The target is the bacterial ferrous iron transport protein A.

Target sequence: MALHRFRRRSRAGSDRKCPPDKPNLTQAQIDRPVLITGIDSTDQEMIDFLFTLGCFAGETITLISILADNYIIHVKGARYSIDTDLAKAILI

Starting nanobody, numbered sequentially rather than by an antibody scheme: EVQLVESGGGVVQPGGSLRLSCAASGFAISKVIMYWYRQAAGIERELIASIFRRGLIIYVDSVKGRFTISRDNSENTMYLQMNSLRAEDTGLYYCATALDPDRPLDFVWGQGTLVTVSS

In silico complex, binder last:
């Protein structure tokens, strides 16, 4: 009997949050430029705003610092302070 | 007709304060993202602050802590409180928005209000 096939290796104890399917800006190294691979949000208002900043696939973005829930980013020659939800929407 | 009218610009000494207004007509500011841009001589317009429909606010880093965006939906007016002004803040200040959700980069603009920070 193959018990292991249905146990799903029950995640008892210190079950961490599953990692995101795709990395986002909150996981970027500070001061390391990365390419944006896409925008992951169902909030059209966030999508529209990010496009206004120039945050679209193929553009370079750099995480400069994190201050509490504020992510300081550099994109297209300017620095912005965005919150965690906007930072999570930026796939890298 | 859709119109944005900025006011409150003027001449101020470094370290001073100004409050700009953006009076909107022809649409409700509560239903769109509202933006403040500024333009110094010889430079492209730069986004400096925005306020989302739900009240989320984003600033460019150089003004964060000194400038405060706000709005009064009942007066259909957006504001920019500018404190600790510096010479680098001199420029034309515009409010803007995109009204067509399918064209989020197609902005309507006000005529601008001039802010001069004299040394």
């Amino acid at each position: 009997m193959a018990l292991h096939r249905f146990r799903r290796r029950s995640r008892a104890g210190s079950d961490r949050k599953c990692p995101p399917d795709k990395p986002n800006l909150t996981q970027a190294q500070i001061d390391r430029p990365v390419l944006i691979t896409g925008i992951d949000s169902t909030d059209q208002e966030m999508i529209d705003f990010l496009f206004t900043l120039g945050c679209f696939a193929g553009e370079t973005i750099t995480l400069i610092s994190i201050l509490a829930d504020n992510y300081i980013i550099h994109v297209k020659g300017a620095r912005y302070s965005i919150d965690t939800d906007l930072a999570k929407a930026i796939l890298i | 007709e859709v119109q944005l009218v900025e006011s409150g610009g003027g001449v101020v000494q470094p370290g001073g304060s100004l409050r700009l207004s953006c009076a909107a007509s022809g649409f409700a500011i509560s239903k769109v993202i509202m933006y403040w841009y500024r333009q110094a001589a010889g430079i492209e317009r730069e986004l400096i602050a925005s306020i989302f429909r739900r009240g989320l606010i984003i600033y460019v880093d150089s003004v964060k802590g000194r400038f405060t965006i706000s709005r009064d939906n009942s007066e259909n007016t957006m504001y920019l409180q500018m404190n600790s002004l510096r010479a680098e803040d001199t420029g034309l200040y515009y409010c803007a928005t995109a009204l067509d959700p399918d064209r989020p980069l197609d902005f309507v603009w006000g005529q601008g209000t001039l802010v001069t920070v004299s040394s």

All structures and binding outcomes described here were predicted by computation, and none was measured in an experiment.

## Design 1: Tyr59Gln

The Tyr59Gln replacement in CDR2 made a far poorer predicted binder, so the starting nanobody remained the incumbent, the best design so far. Tyr59 had formed a backbone-to-backbone hydrogen bond with target Ser81, whereas the variant could not be placed reliably. Glutamine offers the same backbone groups, so that contact alone did not explain the loss.

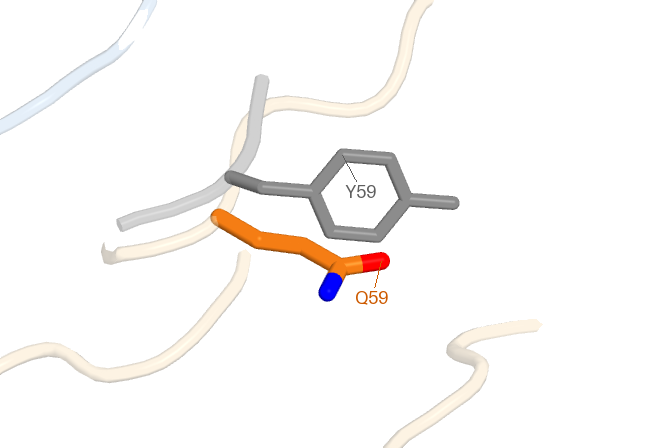
Tyr59Gln, with the old side chain gray and the new one orange; target residues, blue in close-ups, are too distant to appear here. The close-ups each come from a single predicted structure, whose polar contacts are dashed; the text goes by what most predictions agree on, which may be fewer bonds.

## Design 2: Arg54Glu

Computed binding went down sharply with Arg54Glu, also in CDR2. The arginine had made salt bridges to target Asp43 and Glu45, and with glutamate no dependable binding geometry emerged. Reversing the charge probably turned attraction to these carboxylates into repulsion.

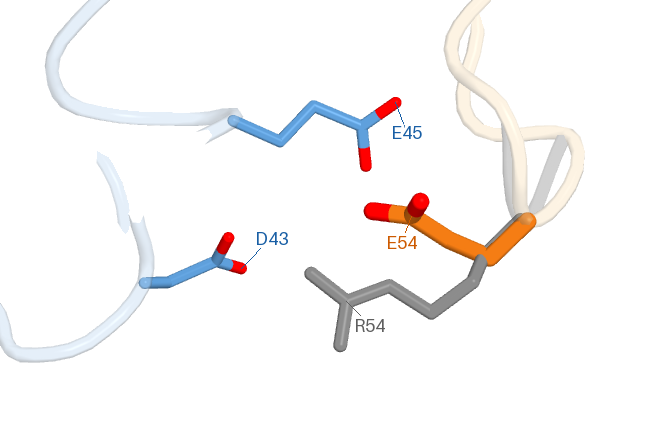
Arg54Glu, laid onto the earlier design's pose, beside target Asp43 and Glu45.

## Design 3: Arg54Phe

Arg54Phe was predicted to be neutral, and the incumbent stayed. The binder adopted a different pose, in which phenylalanine lay against target Glu45, Met46 and Phe49. This new packing may have compensated for the lost salt bridges, although the change of pose complicated the comparison.

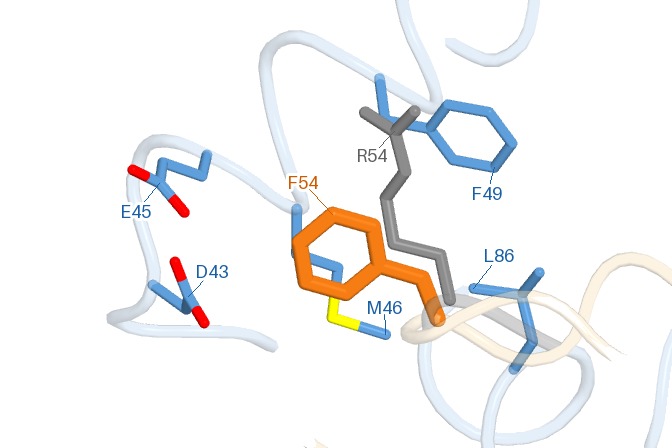
Arg54Phe, with the old binder laid onto the new pose, near target Asp43, Glu45, Met46 and Phe49.

## Design 4: Ile33Leu

Ile33Leu, in CDR1, ranked better and became the incumbent. Both isomers rested against target Glu45 and Phe49, but binder Arg53 now gained a salt bridge to Glu45. Moving the side-chain branch one carbon farther from the backbone may have let neighbouring residues settle more favorably while preserving the hydrophobic contact.

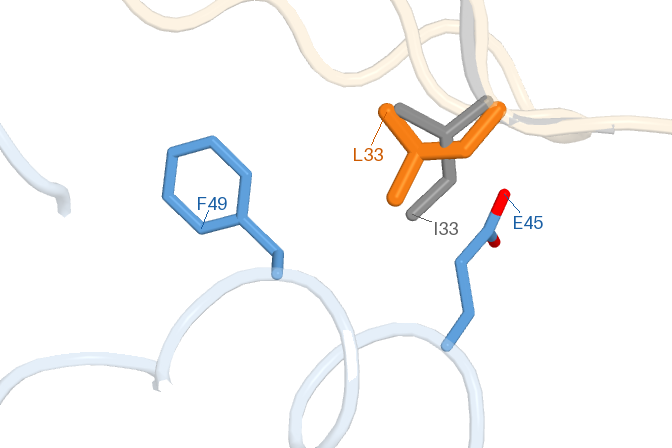
Ile33Leu beside target Glu45 and Phe49.

## Design 5: Phe52Leu

The design carrying Phe52Leu in CDR2 came out far behind in the prediction. The binder's ring had contacted target Glu45, Met46 and Phe49, all helical residues, and without it the complex was too uncertain to interpret. Leucine is also hydrophobic, which suggested that the size or flat shape of the ring mattered.

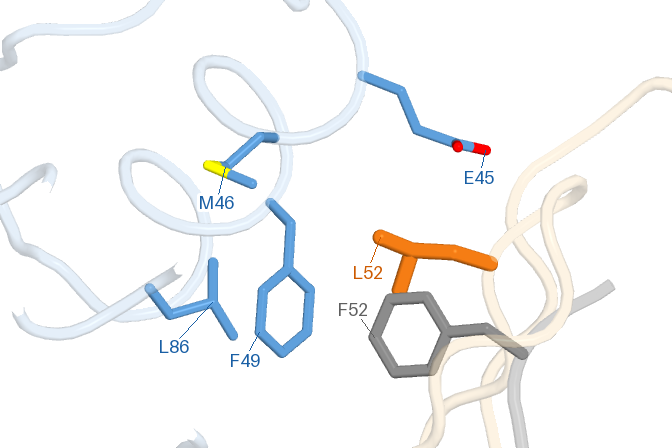
Phe52Leu with target Glu45, Met46, Phe49 and Leu86.

## Design 6: Phe52Ser

Phe52Ser ranked far worse than the incumbent. Serine still touched target Glu45 and Phe49 but did not reach Met46. Nearby, binder Leu56 exchanged target Asp83 for Phe49, binder Ile58 exchanged target Ile82 for Leu53, and binder Arg54 gained a salt bridge to Glu45. These rearrangements apparently could not make up for putting a small polar group in place of a large nonpolar one.

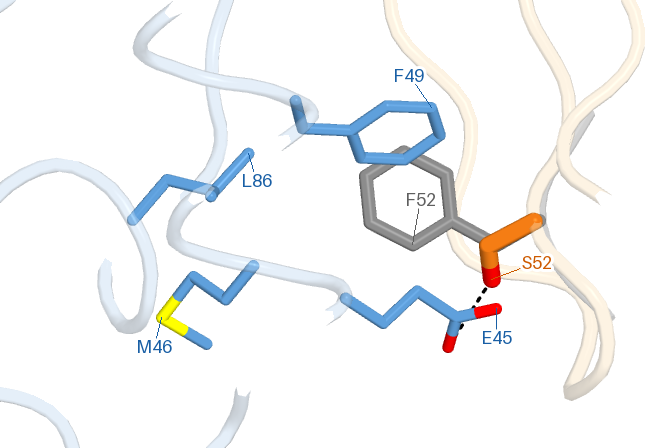
Phe52Ser among target Glu45, Met46, Phe49 and Leu86.

## Design 7: Ile58Tyr

Ile58Tyr, in CDR2, was predicted to be strongly deleterious. Isoleucine had fitted against a hydrophobic cluster of target Phe49, Ile82 and Leu86, whereas tyrosine met Phe49 and Tyr80. Binder Tyr35 also lost its hydrogen bond to target Thr52, and binder Phe52 and Leu56 parted from target Met46 and Asp83, respectively. The bulkier side chain probably did not fit the cluster and displaced its neighbours.

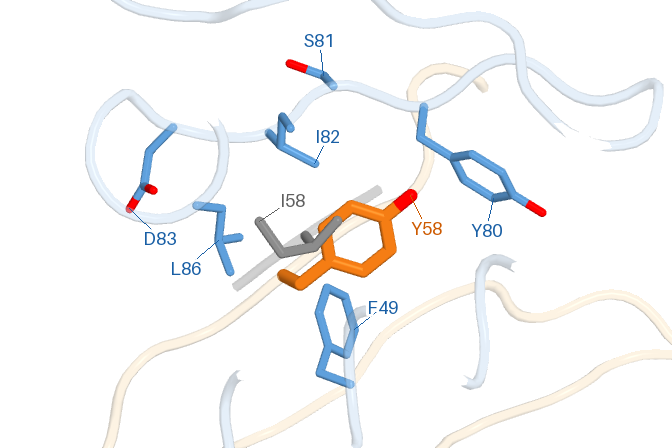
Ile58Tyr with target Phe49, Tyr80, Ile82 and Leu86.

## Design 8: Leu33Asn

With Leu33Asn in CDR1, computed binding went down steeply, so leucine was kept. It had covered part of target Glu45 and Phe49, while the asparagine variant found no convincing placement. The two side chains are similar in size, but an amide is costly to bury without hydrogen-bond partners and was probably a poor neighbour for the target's ring.

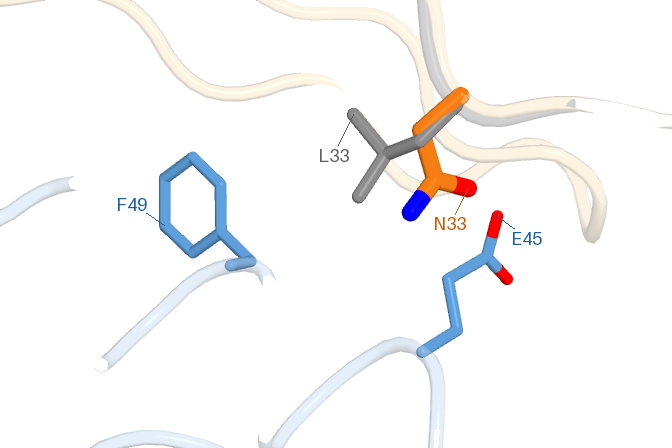
Leu33Asn, laid onto the earlier design's pose, next to target Glu45 and Phe49.

## Design 9: Arg53Thr

Arg53Thr in CDR2 gave a better predicted binder and was carried forward with Leu33. Threonine preserved both the packing against target Glu45 and the backbone hydrogen bond to it, and substituted a further hydrogen bond for arginine's salt bridge. A short side chain bearing a hydroxyl may have engaged this carboxylate at less cost in flexibility than a long one.

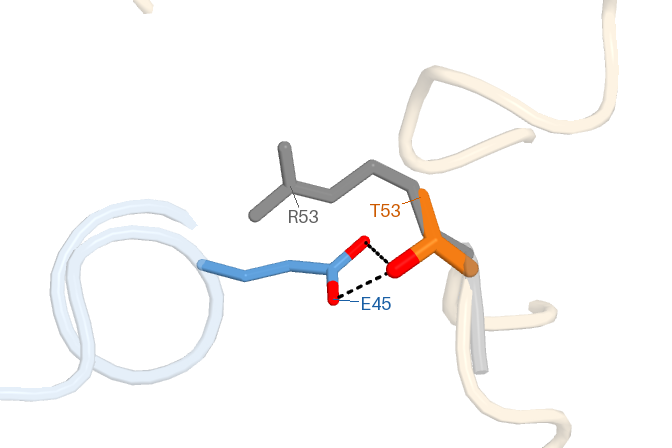
Arg53Thr beside target Glu45.

## Design 10: Arg54Lys

Arg54Lys ranked about level with the incumbent and was not adopted. At this stage Arg54 formed a salt bridge with target Asp43, whereas lysine only grazed Glu45. The particular salt bridge therefore seemed dispensable. Together with the phenylalanine and glutamate results, this suggested that avoiding a negative charge mattered more here.

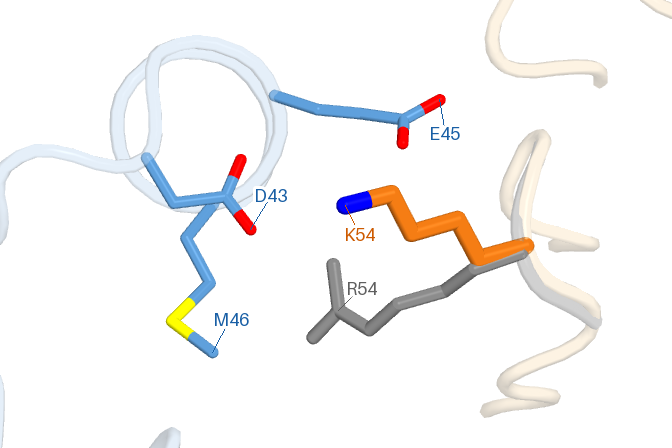
Arg54Lys near target Asp43, Glu45 and Met46.

## Design 11: Leu56Ile

Leu56Ile, in CDR2, came out behind in the prediction. Leucine had leaned on target Asp83, but isoleucine held no consistent contact with the target. Because isoleucine branches next to the backbone, it may have carried too little of its bulk outward to reach that surface.

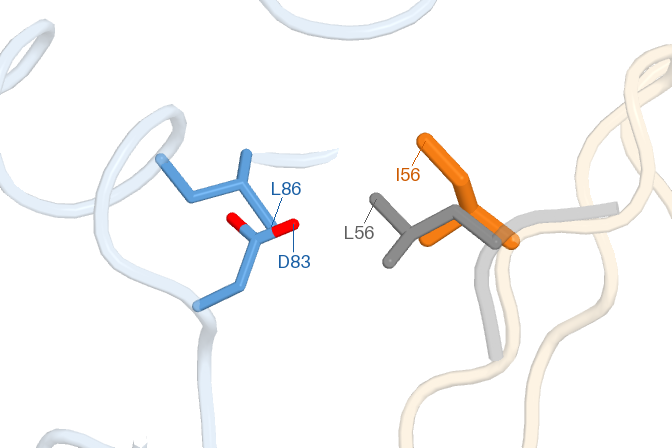
Leu56Ile with target Asp83 and Leu86.

## Design 12: Phe52Lys

Phe52Lys produced a much poorer predicted binder. Where phenylalanine had been seated against target Glu45, Met46 and Phe49, lysine yielded no trustworthy model of the complex. Any attraction to Glu45 was presumably outweighed by losing the ring and bringing a charge up to nonpolar side chains.

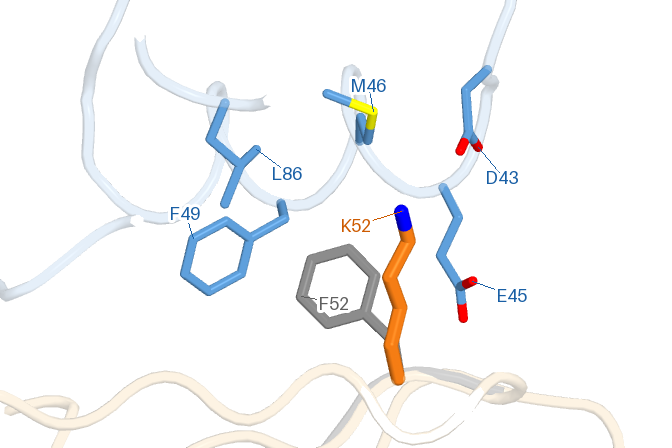
Phe52Lys, laid onto the earlier design's pose, with target Asp43, Glu45, Met46 and Phe49.

## Design 13: Leu56Arg

Computed binding went up with Leu56Arg, which joined Leu33 and Thr53 in the new incumbent. Leucine had touched only target Asp83. Arginine lay along target Met46, Asp83 and Leu86 and formed salt bridges with Asp83 and Asp85. Both parts of the side chain appeared useful: its hydrocarbon stem could cover nonpolar surface while its charged tip paired with the acids.

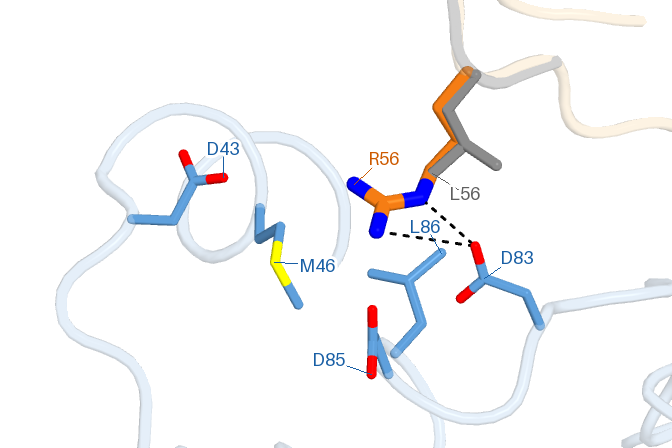
Leu56Arg among target Met46, Asp83, Asp85 and Leu86.

## Design 14: Ile58Leu

The Ile58Leu design ranked far worse. Leucine met the same target residues as isoleucine, namely Phe49, Ile82 and Leu86, so its own contacts did not explain the result. However, binder Phe52 and Arg56 both lost touch with target Met46. The exact shape at position 58 may have determined how closely the rest of CDR2 could approach.

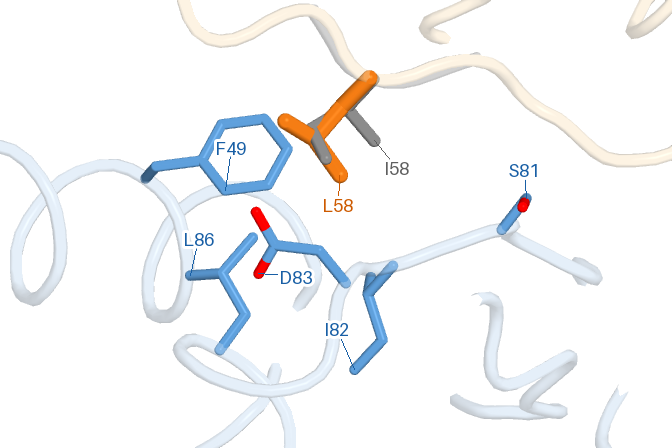
Ile58Leu with target Phe49, Ile82 and Leu86.

## Design 15: Phe52Leu

Phe52Leu, now made in the presence of Thr53 and Arg56, was again predicted to be strongly deleterious. This time the contacts could be read: leucine reached target Glu45 and Phe49 but not Met46. Binder Arg56 also lost its packing against target Met46 and Asp83, and binder Ile58 separated from target Ile82. The ring thus seemed to support its neighbours' contacts as well as its own.

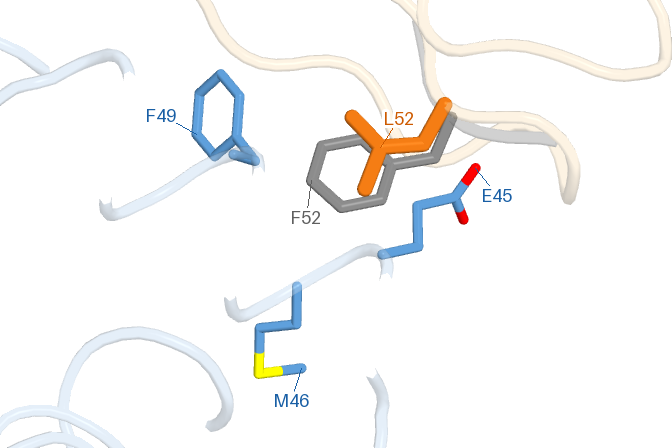
Phe52Leu beside target Glu45, Met46 and Phe49.

## Design 16: Phe107His

Phe107His, in CDR3, left computed binding about unchanged, and phenylalanine was retained. It had rested on target Thr52, which histidine only brushed, and the binder's framework residue Leu47 lost contact with target Phe49. Neither contact appeared to be decisive.

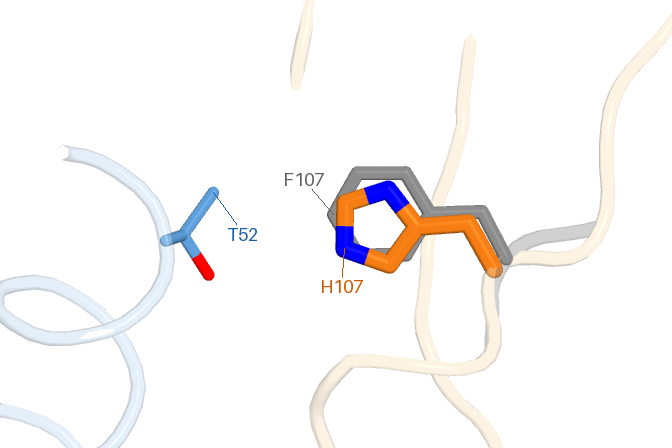
Phe107His next to target Thr52.

## Design 17: Phe52Lys

Made on the incumbent containing Arg56, Phe52Lys came out far behind in the prediction. The ring's contacts with target Glu45, Met46 and Phe49 again gave way to a complex with no reliable arrangement. The salt bridges available from Arg56 were apparently not enough to compensate.

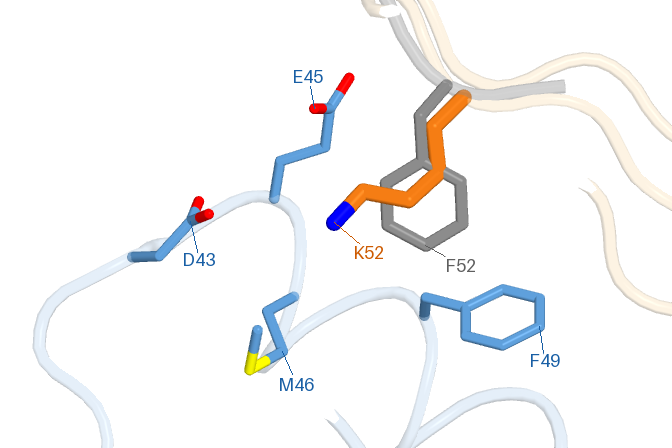
Phe52Lys with target Asp43, Glu45, Met46 and Phe49.

## What the target wanted from a binder

The best design overall was design 13, which combined Ile33Leu, Arg53Thr and Leu56Arg. It was a far better predicted binder than the starting nanobody, and its interface was modelled with confidence.

Its sequence: EVQLVESGGGVVQPGGSLRLSCAASGFAISKVLMYWYRQAAGIERELIASIFTRGRIIYVDSVKGRFTISRDNSENTMYLQMNSLRAEDTGLYYCATALDPDRPLDFVWGQGTLVTVSS

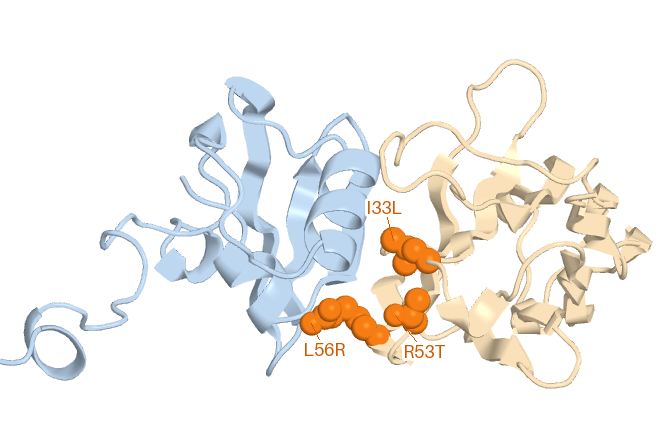
The whole final complex, with the target pale blue, the binder pale orange and the side chains from Ile33Leu, Arg53Thr and Leu56Arg as orange spheres.

The predictions favored closely fitted hydrophobic side chains around target Phe49, Met46, Ile82 and Leu86. Among the residues tried, the binder did best with phenylalanine at 52, isoleucine at 58 and leucine at 33. Along the acidic border of this patch, the preferred partners were threonine at 53, hydrogen bonded to target Glu45, and arginine at 56, paired with target Asp83 and Asp85.

The modelled interface also included backbone hydrogen bonds from binder Tyr59 and Asp61 to the target strand at Ser81 and Arg79, and tyrosine was strongly preferred to glutamine at 59. Binder Tyr35 and CDR3 covered the helix around target Thr52. Position 107 tolerated histidine, and position 54 tolerated lysine or phenylalanine.

The predictions argued against a negative charge at 54, a polar amide at 33, loss of the ring at 52 and a bulky aromatic at 58. They also argued against treating leucine and isoleucine as interchangeable, since that swap changed computed binding at 33, 56 and 58 alike.